User: What is the target, and what is its binding site like?

Advisor: It is an Amycolatopsis protein containing an Activator of Hsp90 ATPase homologue 1/2-like C-terminal domain. The site combines a helical surface with neighbouring loops, and it is rich in acidic residues.

User: Here is the target sequence: MSADRELTLTRIFDAPRDLVFRAWTEPELFLGWIGPEGCTGDTADFDVVPGGAWRATMLDQDGGKHGMYGQYTEIAAPERLAFTFVWDDEEAHLDRSRITLTFTDLDGKTEMTFHQTGFTSATQRDDHGVGWTEAFDKIAPLLARSTR

Here is the starting minibinder, 88 residues long: HREIRELLREILGIIEEVDEKYAKGDSKVEALVRFMMKQYERAMKKFERLERGGTEEEFEAFLERLKELRARNERRLARARERYEARQ

How do they meet?

Advisor: Binder helix 2 lies against the target's helical residues D126, D127 and V130 and its loop residue P36. Binder helix 3 presents arginines to target E37, G38, Q61 and E134. All structures and binding effects here are predicted by computation rather than measured in a laboratory.

User: Call the best design so far the parent, and compare each candidate with it. What does R72I do?

Advisor: R72I is predicted to impair binding. In the parent, R72 on binder helix 3 rests against target E37 and G38 and hydrogen-bonds to Q61. An isoleucine side chain cannot form that bond, which may matter in this parent, but the candidate cannot be placed reliably on the target, so its contacts are unknown.

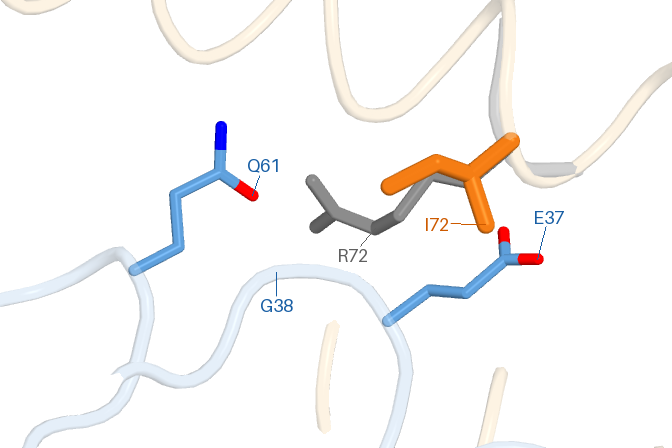
R72I overlaid on the parent's pose near target E37, G38 and Q61, with the old side chain gray, the new one orange and target residues blue. Here and below, any dashes link polar atoms that lie close in one sampled model; the description keeps to bonds found in a majority of the models.

User: What about F35K, on helix 2?

Advisor: This candidate is far inferior by the score. Binder F35 sits against target P36 and V130, a nonpolar patch that suits an aromatic ring. No dependable bound arrangement emerges with lysine. A positive charge is probably a poor match for this patch, however acidic the surroundings.

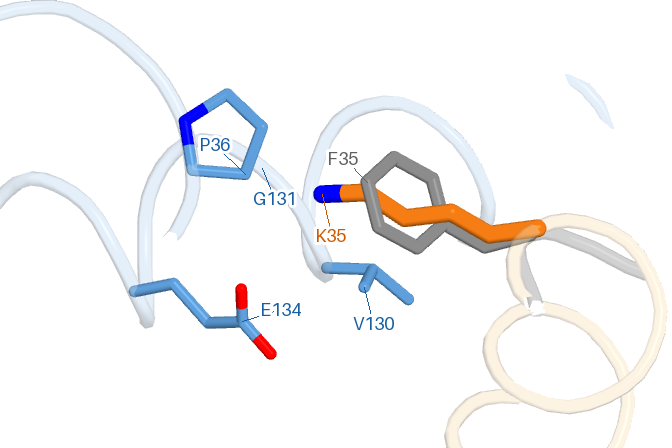
F35K overlaid on the parent's pose, with target P36, V130, G131 and E134.

User: How does R72H fare?

Advisor: It is predicted to impair binding severely. Histidine is shorter than arginine and mostly uncharged, so it may fail to reproduce the contacts with target E37, G38 and Q61. That remains an inference, because the candidate's position on the target is uncertain.

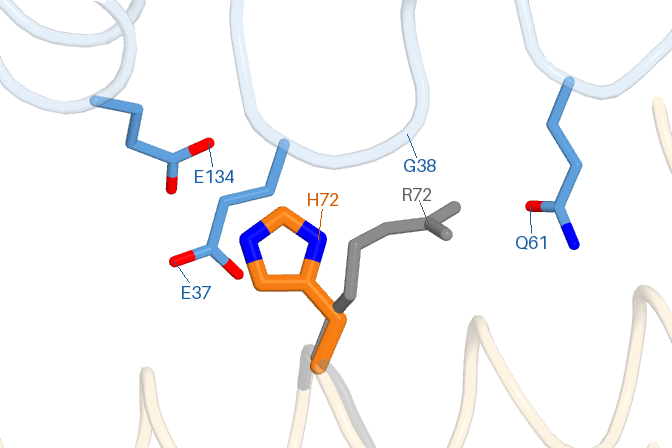
R72H superimposed on the parent's pose beside target E37, G38, Q61 and E134.

User: And R75A?

Advisor: R75A is inferior by the score. R75, on binder helix 3, forms a salt bridge with target E37, and alanine has neither the charge nor the reach to do so. Losing that pairing is a plausible cause, though there is no trustworthy model of the new complex.

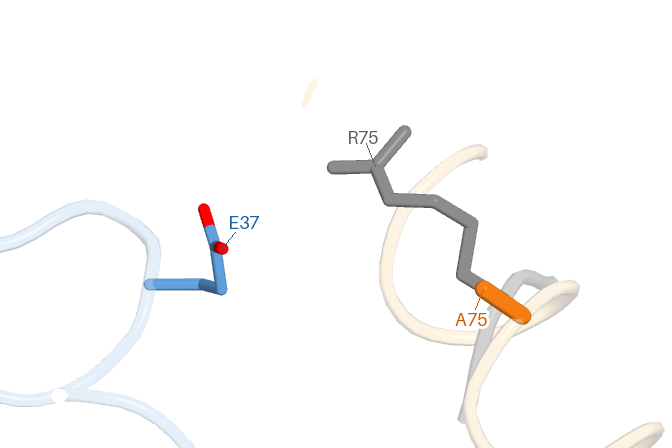
R75A shown with target E37.

User: What happens with L32Y?

Advisor: The substitution is predicted to impair binding greatly. L32, on binder helix 2, makes a hydrophobic contact with target V130. Tyrosine may be too bulky or too polar for that space, although the candidate docks too uncertainly to tell. The starting design remains the parent.

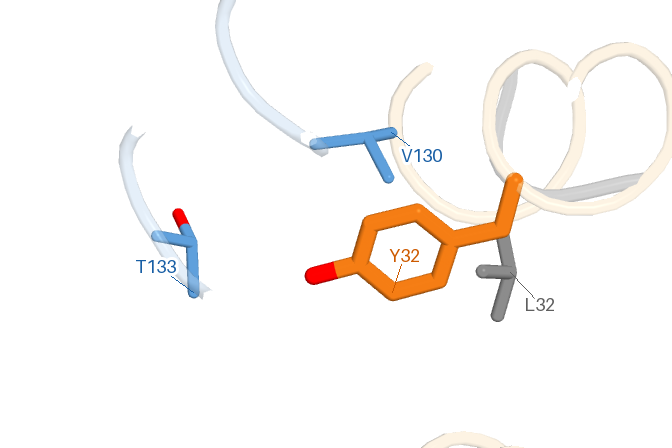
L32Y laid over the parent's pose, with target V130 and T133.

User: What does K28Y do?

Advisor: K28Y is predicted to improve binding greatly, and this candidate becomes the parent. K28, on binder helix 2, only grazes target D126 and V130, whereas tyrosine lies against G129, V130 and T133. Glycine has no side chain, so G129 probably leaves a shallow space on the target helix that a flat ring can cover. Elsewhere, binder R65 gains a salt bridge with target D62, and binder R79 gains one with target D137.

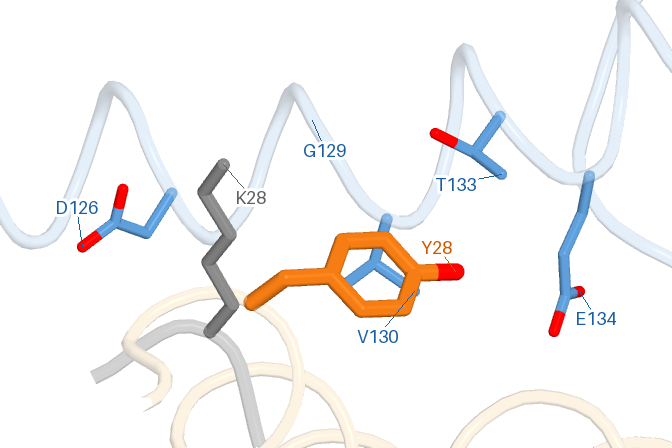
K28Y shown with target D126, G129, V130, T133 and E134.

User: How does Y28F compare with that parent?

Advisor: It is inferior by the score. Phenylalanine touches target G129, V130 and T133 just as tyrosine does, so the contacts do not explain the difference. The hydroxyl seems to contribute, although no hydrogen bond is seen for it.

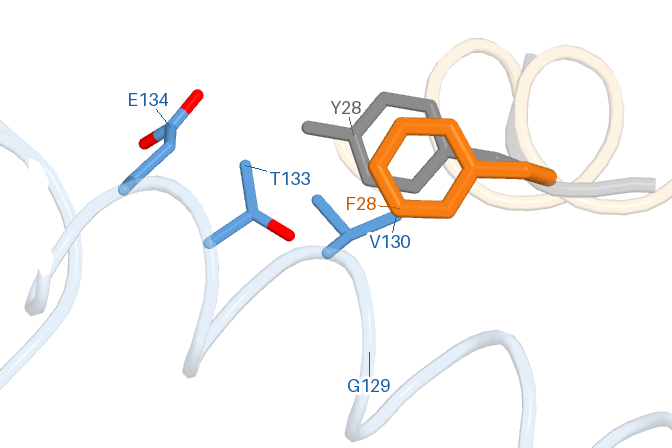
Y28F beside target G129, V130, T133 and E134.

User: And Y28L?

Advisor: By the score, leucine is far inferior to tyrosine. It keeps contact with target G129 and picks up D126, but loses V130 and T133. Hydrophobicity alone appears insufficient here, as the shorter, branched side chain does not cover the same surface as the ring.

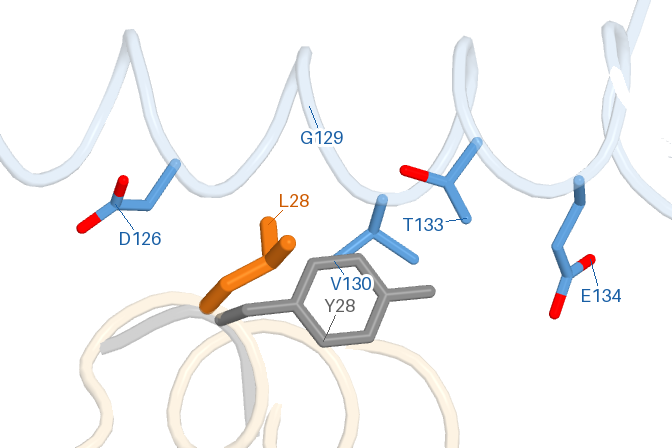
Y28L with target D126, G129, V130, T133 and E134.

User: What about Y28Q?

Advisor: Glutamine is predicted to impair binding, so Y28 stays. It merely brushes target D126 and V130, and giving up the ring's packing against G129, V130 and T133 is the likely cost. The contacts do not explain why it suffers less than leucine.

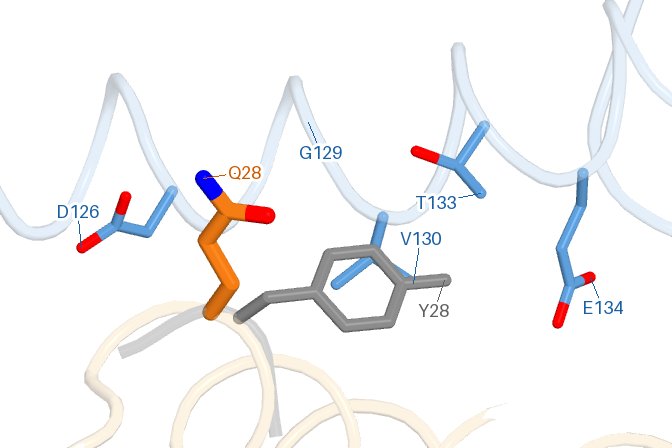
Y28Q near target D126, G129, V130, T133 and E134.

User: What does R72I do in the parent carrying Y28?

Advisor: Here it is predicted to improve binding, and it is carried forward. Isoleucine rests against target E37, without arginine's contact with G38 or hydrogen bond to Q61. Binder R65 also loses its contact with target Q61 and its salt bridge with D62, so the contacts do not account for the gain. The same substitution is unfavorable in the starting design. Perhaps Y28 anchors the binder well enough to make the arginine dispensable, and in any case an outcome in one parent need not transfer to another.

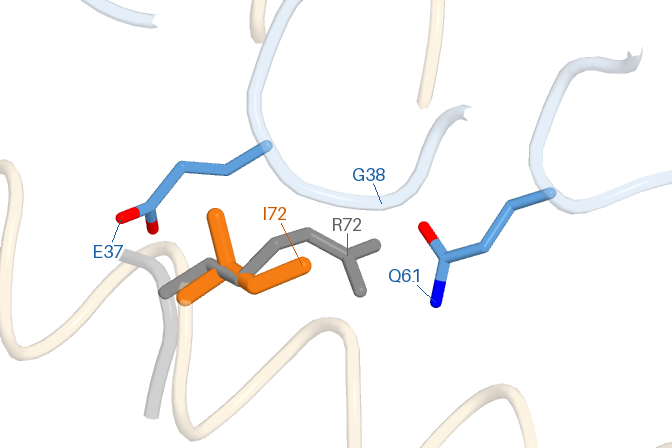
R72I shown with target E37, G38 and Q61.

User: How does R79K fare?

Advisor: The candidate is about level with the parent by the score, and it is not kept. In this parent, R79 on binder helix 3 has only marginal contact with target D137, while lysine forms a salt bridge with it. Both are positive, which may be what counts near this acidic surface.

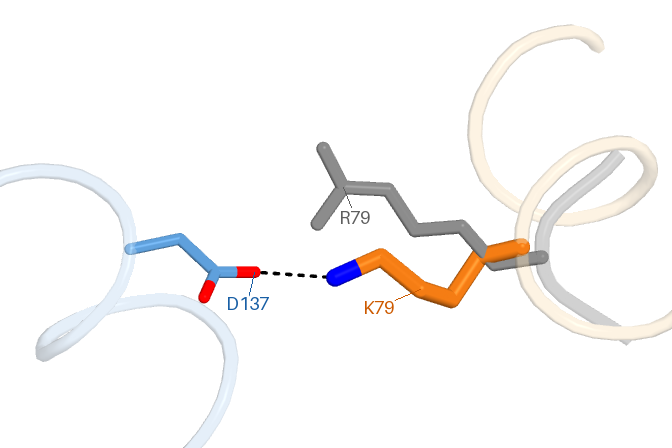
R79K beside target D137.

User: What about I11L, on helix 1?

Advisor: Predicted binding is essentially unchanged, and the parent keeps I11. Neither side chain makes lasting contact with the target, and exchanging similar hydrophobic residues away from the interface probably disturbs little.

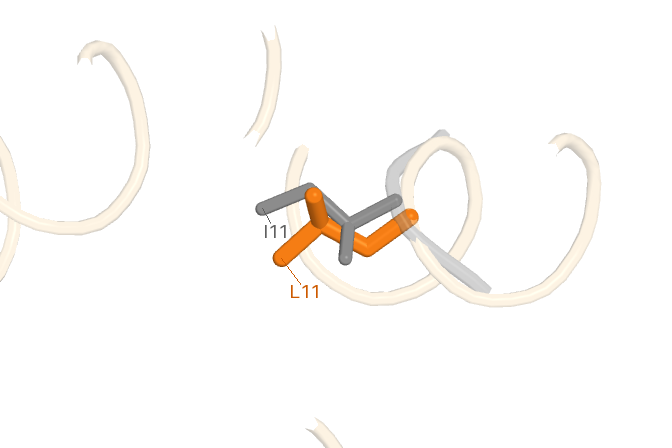
I11L, with no target residue close enough to be drawn.

User: And Y28F, now that I72 is present?

Advisor: Once again, Y28F is predicted to impair binding. Both rings lie against target V130 and T133. Elsewhere, binder R65 gains contact with target Q61, while binder R42 loses a salt bridge with target D62. That loss could contribute here, but the preference for tyrosine in both parents points to a role for the hydroxyl that the local contacts do not reveal.

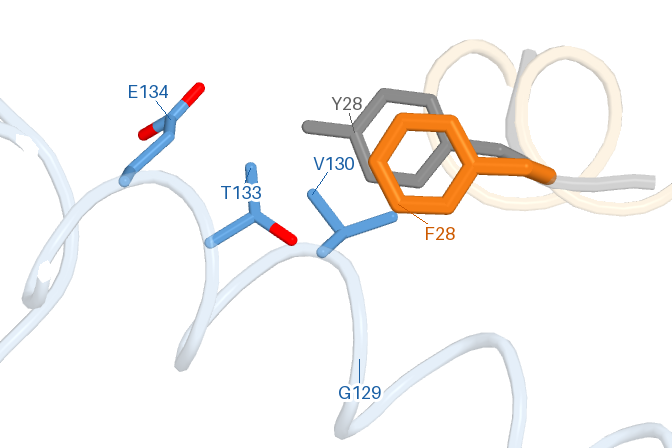
Y28F shown with target G129, V130, T133 and E134.

User: What does R34N do?

Advisor: It makes little difference by the score, so R34 stays. That arginine, on binder helix 2, forms a salt bridge with target D127, whereas asparagine has no persistent target contact. Binder K38, a helical turn away, pairs with D127 instead, which probably compensates.

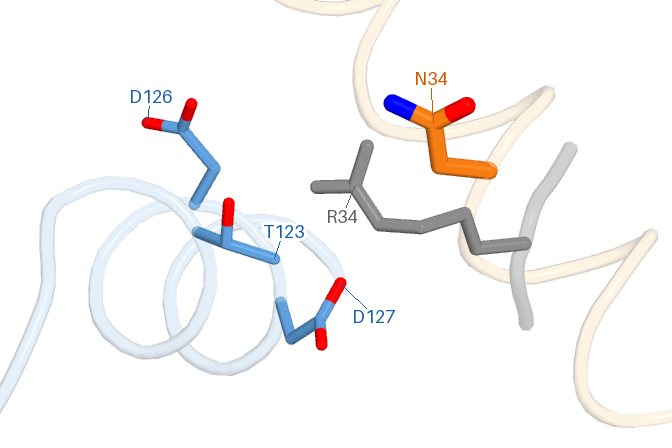
R34N near target T123, D126 and D127.

User: How about A31L?

Advisor: A31L is far inferior by the score. Either residue at this helix 2 position touches target D126, but with leucine, binder L32 loses contact with target V130 and binder R34 loses its salt bridge with target D127. Binder R65 gains contact with target Q61 and a salt bridge with D62, apparently without making up for this. The larger side chain may wedge the helices apart where alanine lets them sit close.

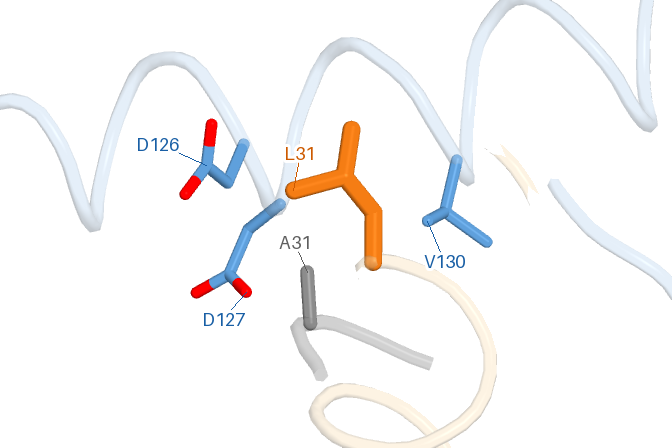
A31L with target D126, D127 and V130.

User: What happens with Q39L?

Advisor: This candidate is superior by the score and becomes the parent. Q39, on binder helix 2, only skims target E37 and Q61, and leucine has no consistent target contact. Binder R65 regains its salt bridge with target D62. The benefit may be indirect, perhaps through helix stability or packing within the binder, but the contacts do not settle it.

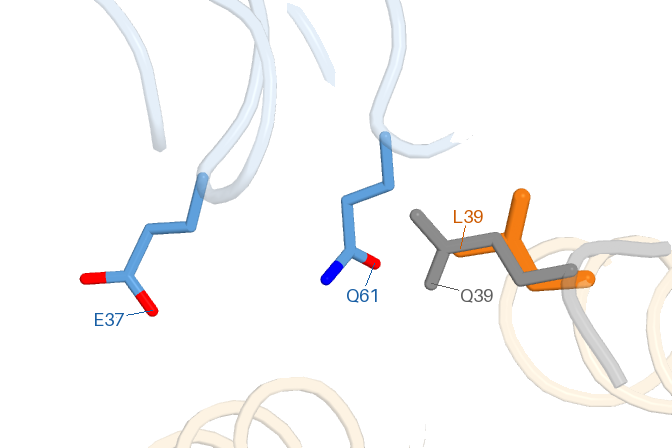
Q39L shown with target E37 and Q61.

User: Which design is best overall?

Advisor: The design carrying K28Y, R72I and Q39L is best. It is far superior to the start by the score, and its interface is modelled with confidence.

Its sequence is: HREIRELLREILGIIEEVDEKYAKGDSYVEALVRFMMKLYERAMKKFERLERGGTEEEFEAFLERLKELRAINERRLARARERYEARQ

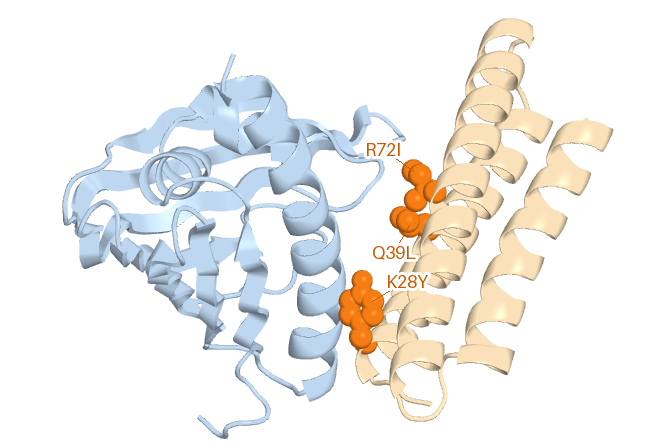
The whole final complex, with the target pale blue, the binder pale orange and the side chains that differ from the start as orange spheres.

User: What does this target want from a binder?

Advisor: The predictions favor a closely fitting, largely nonpolar face on binder helix 2. Tyrosine at 28 covers target V130 and T133, a small alanine at 31 sits against D126, leucine at 32 meets V130, and phenylalanine at 35 meets P36.

Around that face, they favor positive side chains paired with the target's acids. In the final model, binder R34 pairs with target D127, R42 with D60 and D62, R65 with D62, R75 with E37, R76 with E134, and R79 with E37 and E134. Lysine serves about equally at binder position 79, and R34 appears replaceable with K38 nearby. Leucine is favored over glutamine at 39, and isoleucine over arginine at 72, though the latter only in the parent with Y28.

On the binder, the predictions argue against added bulk at 31, tyrosine at 32, lysine at 35, histidine at 72 and alanine at 75, and against replacing Y28 with leucine, glutamine or even phenylalanine.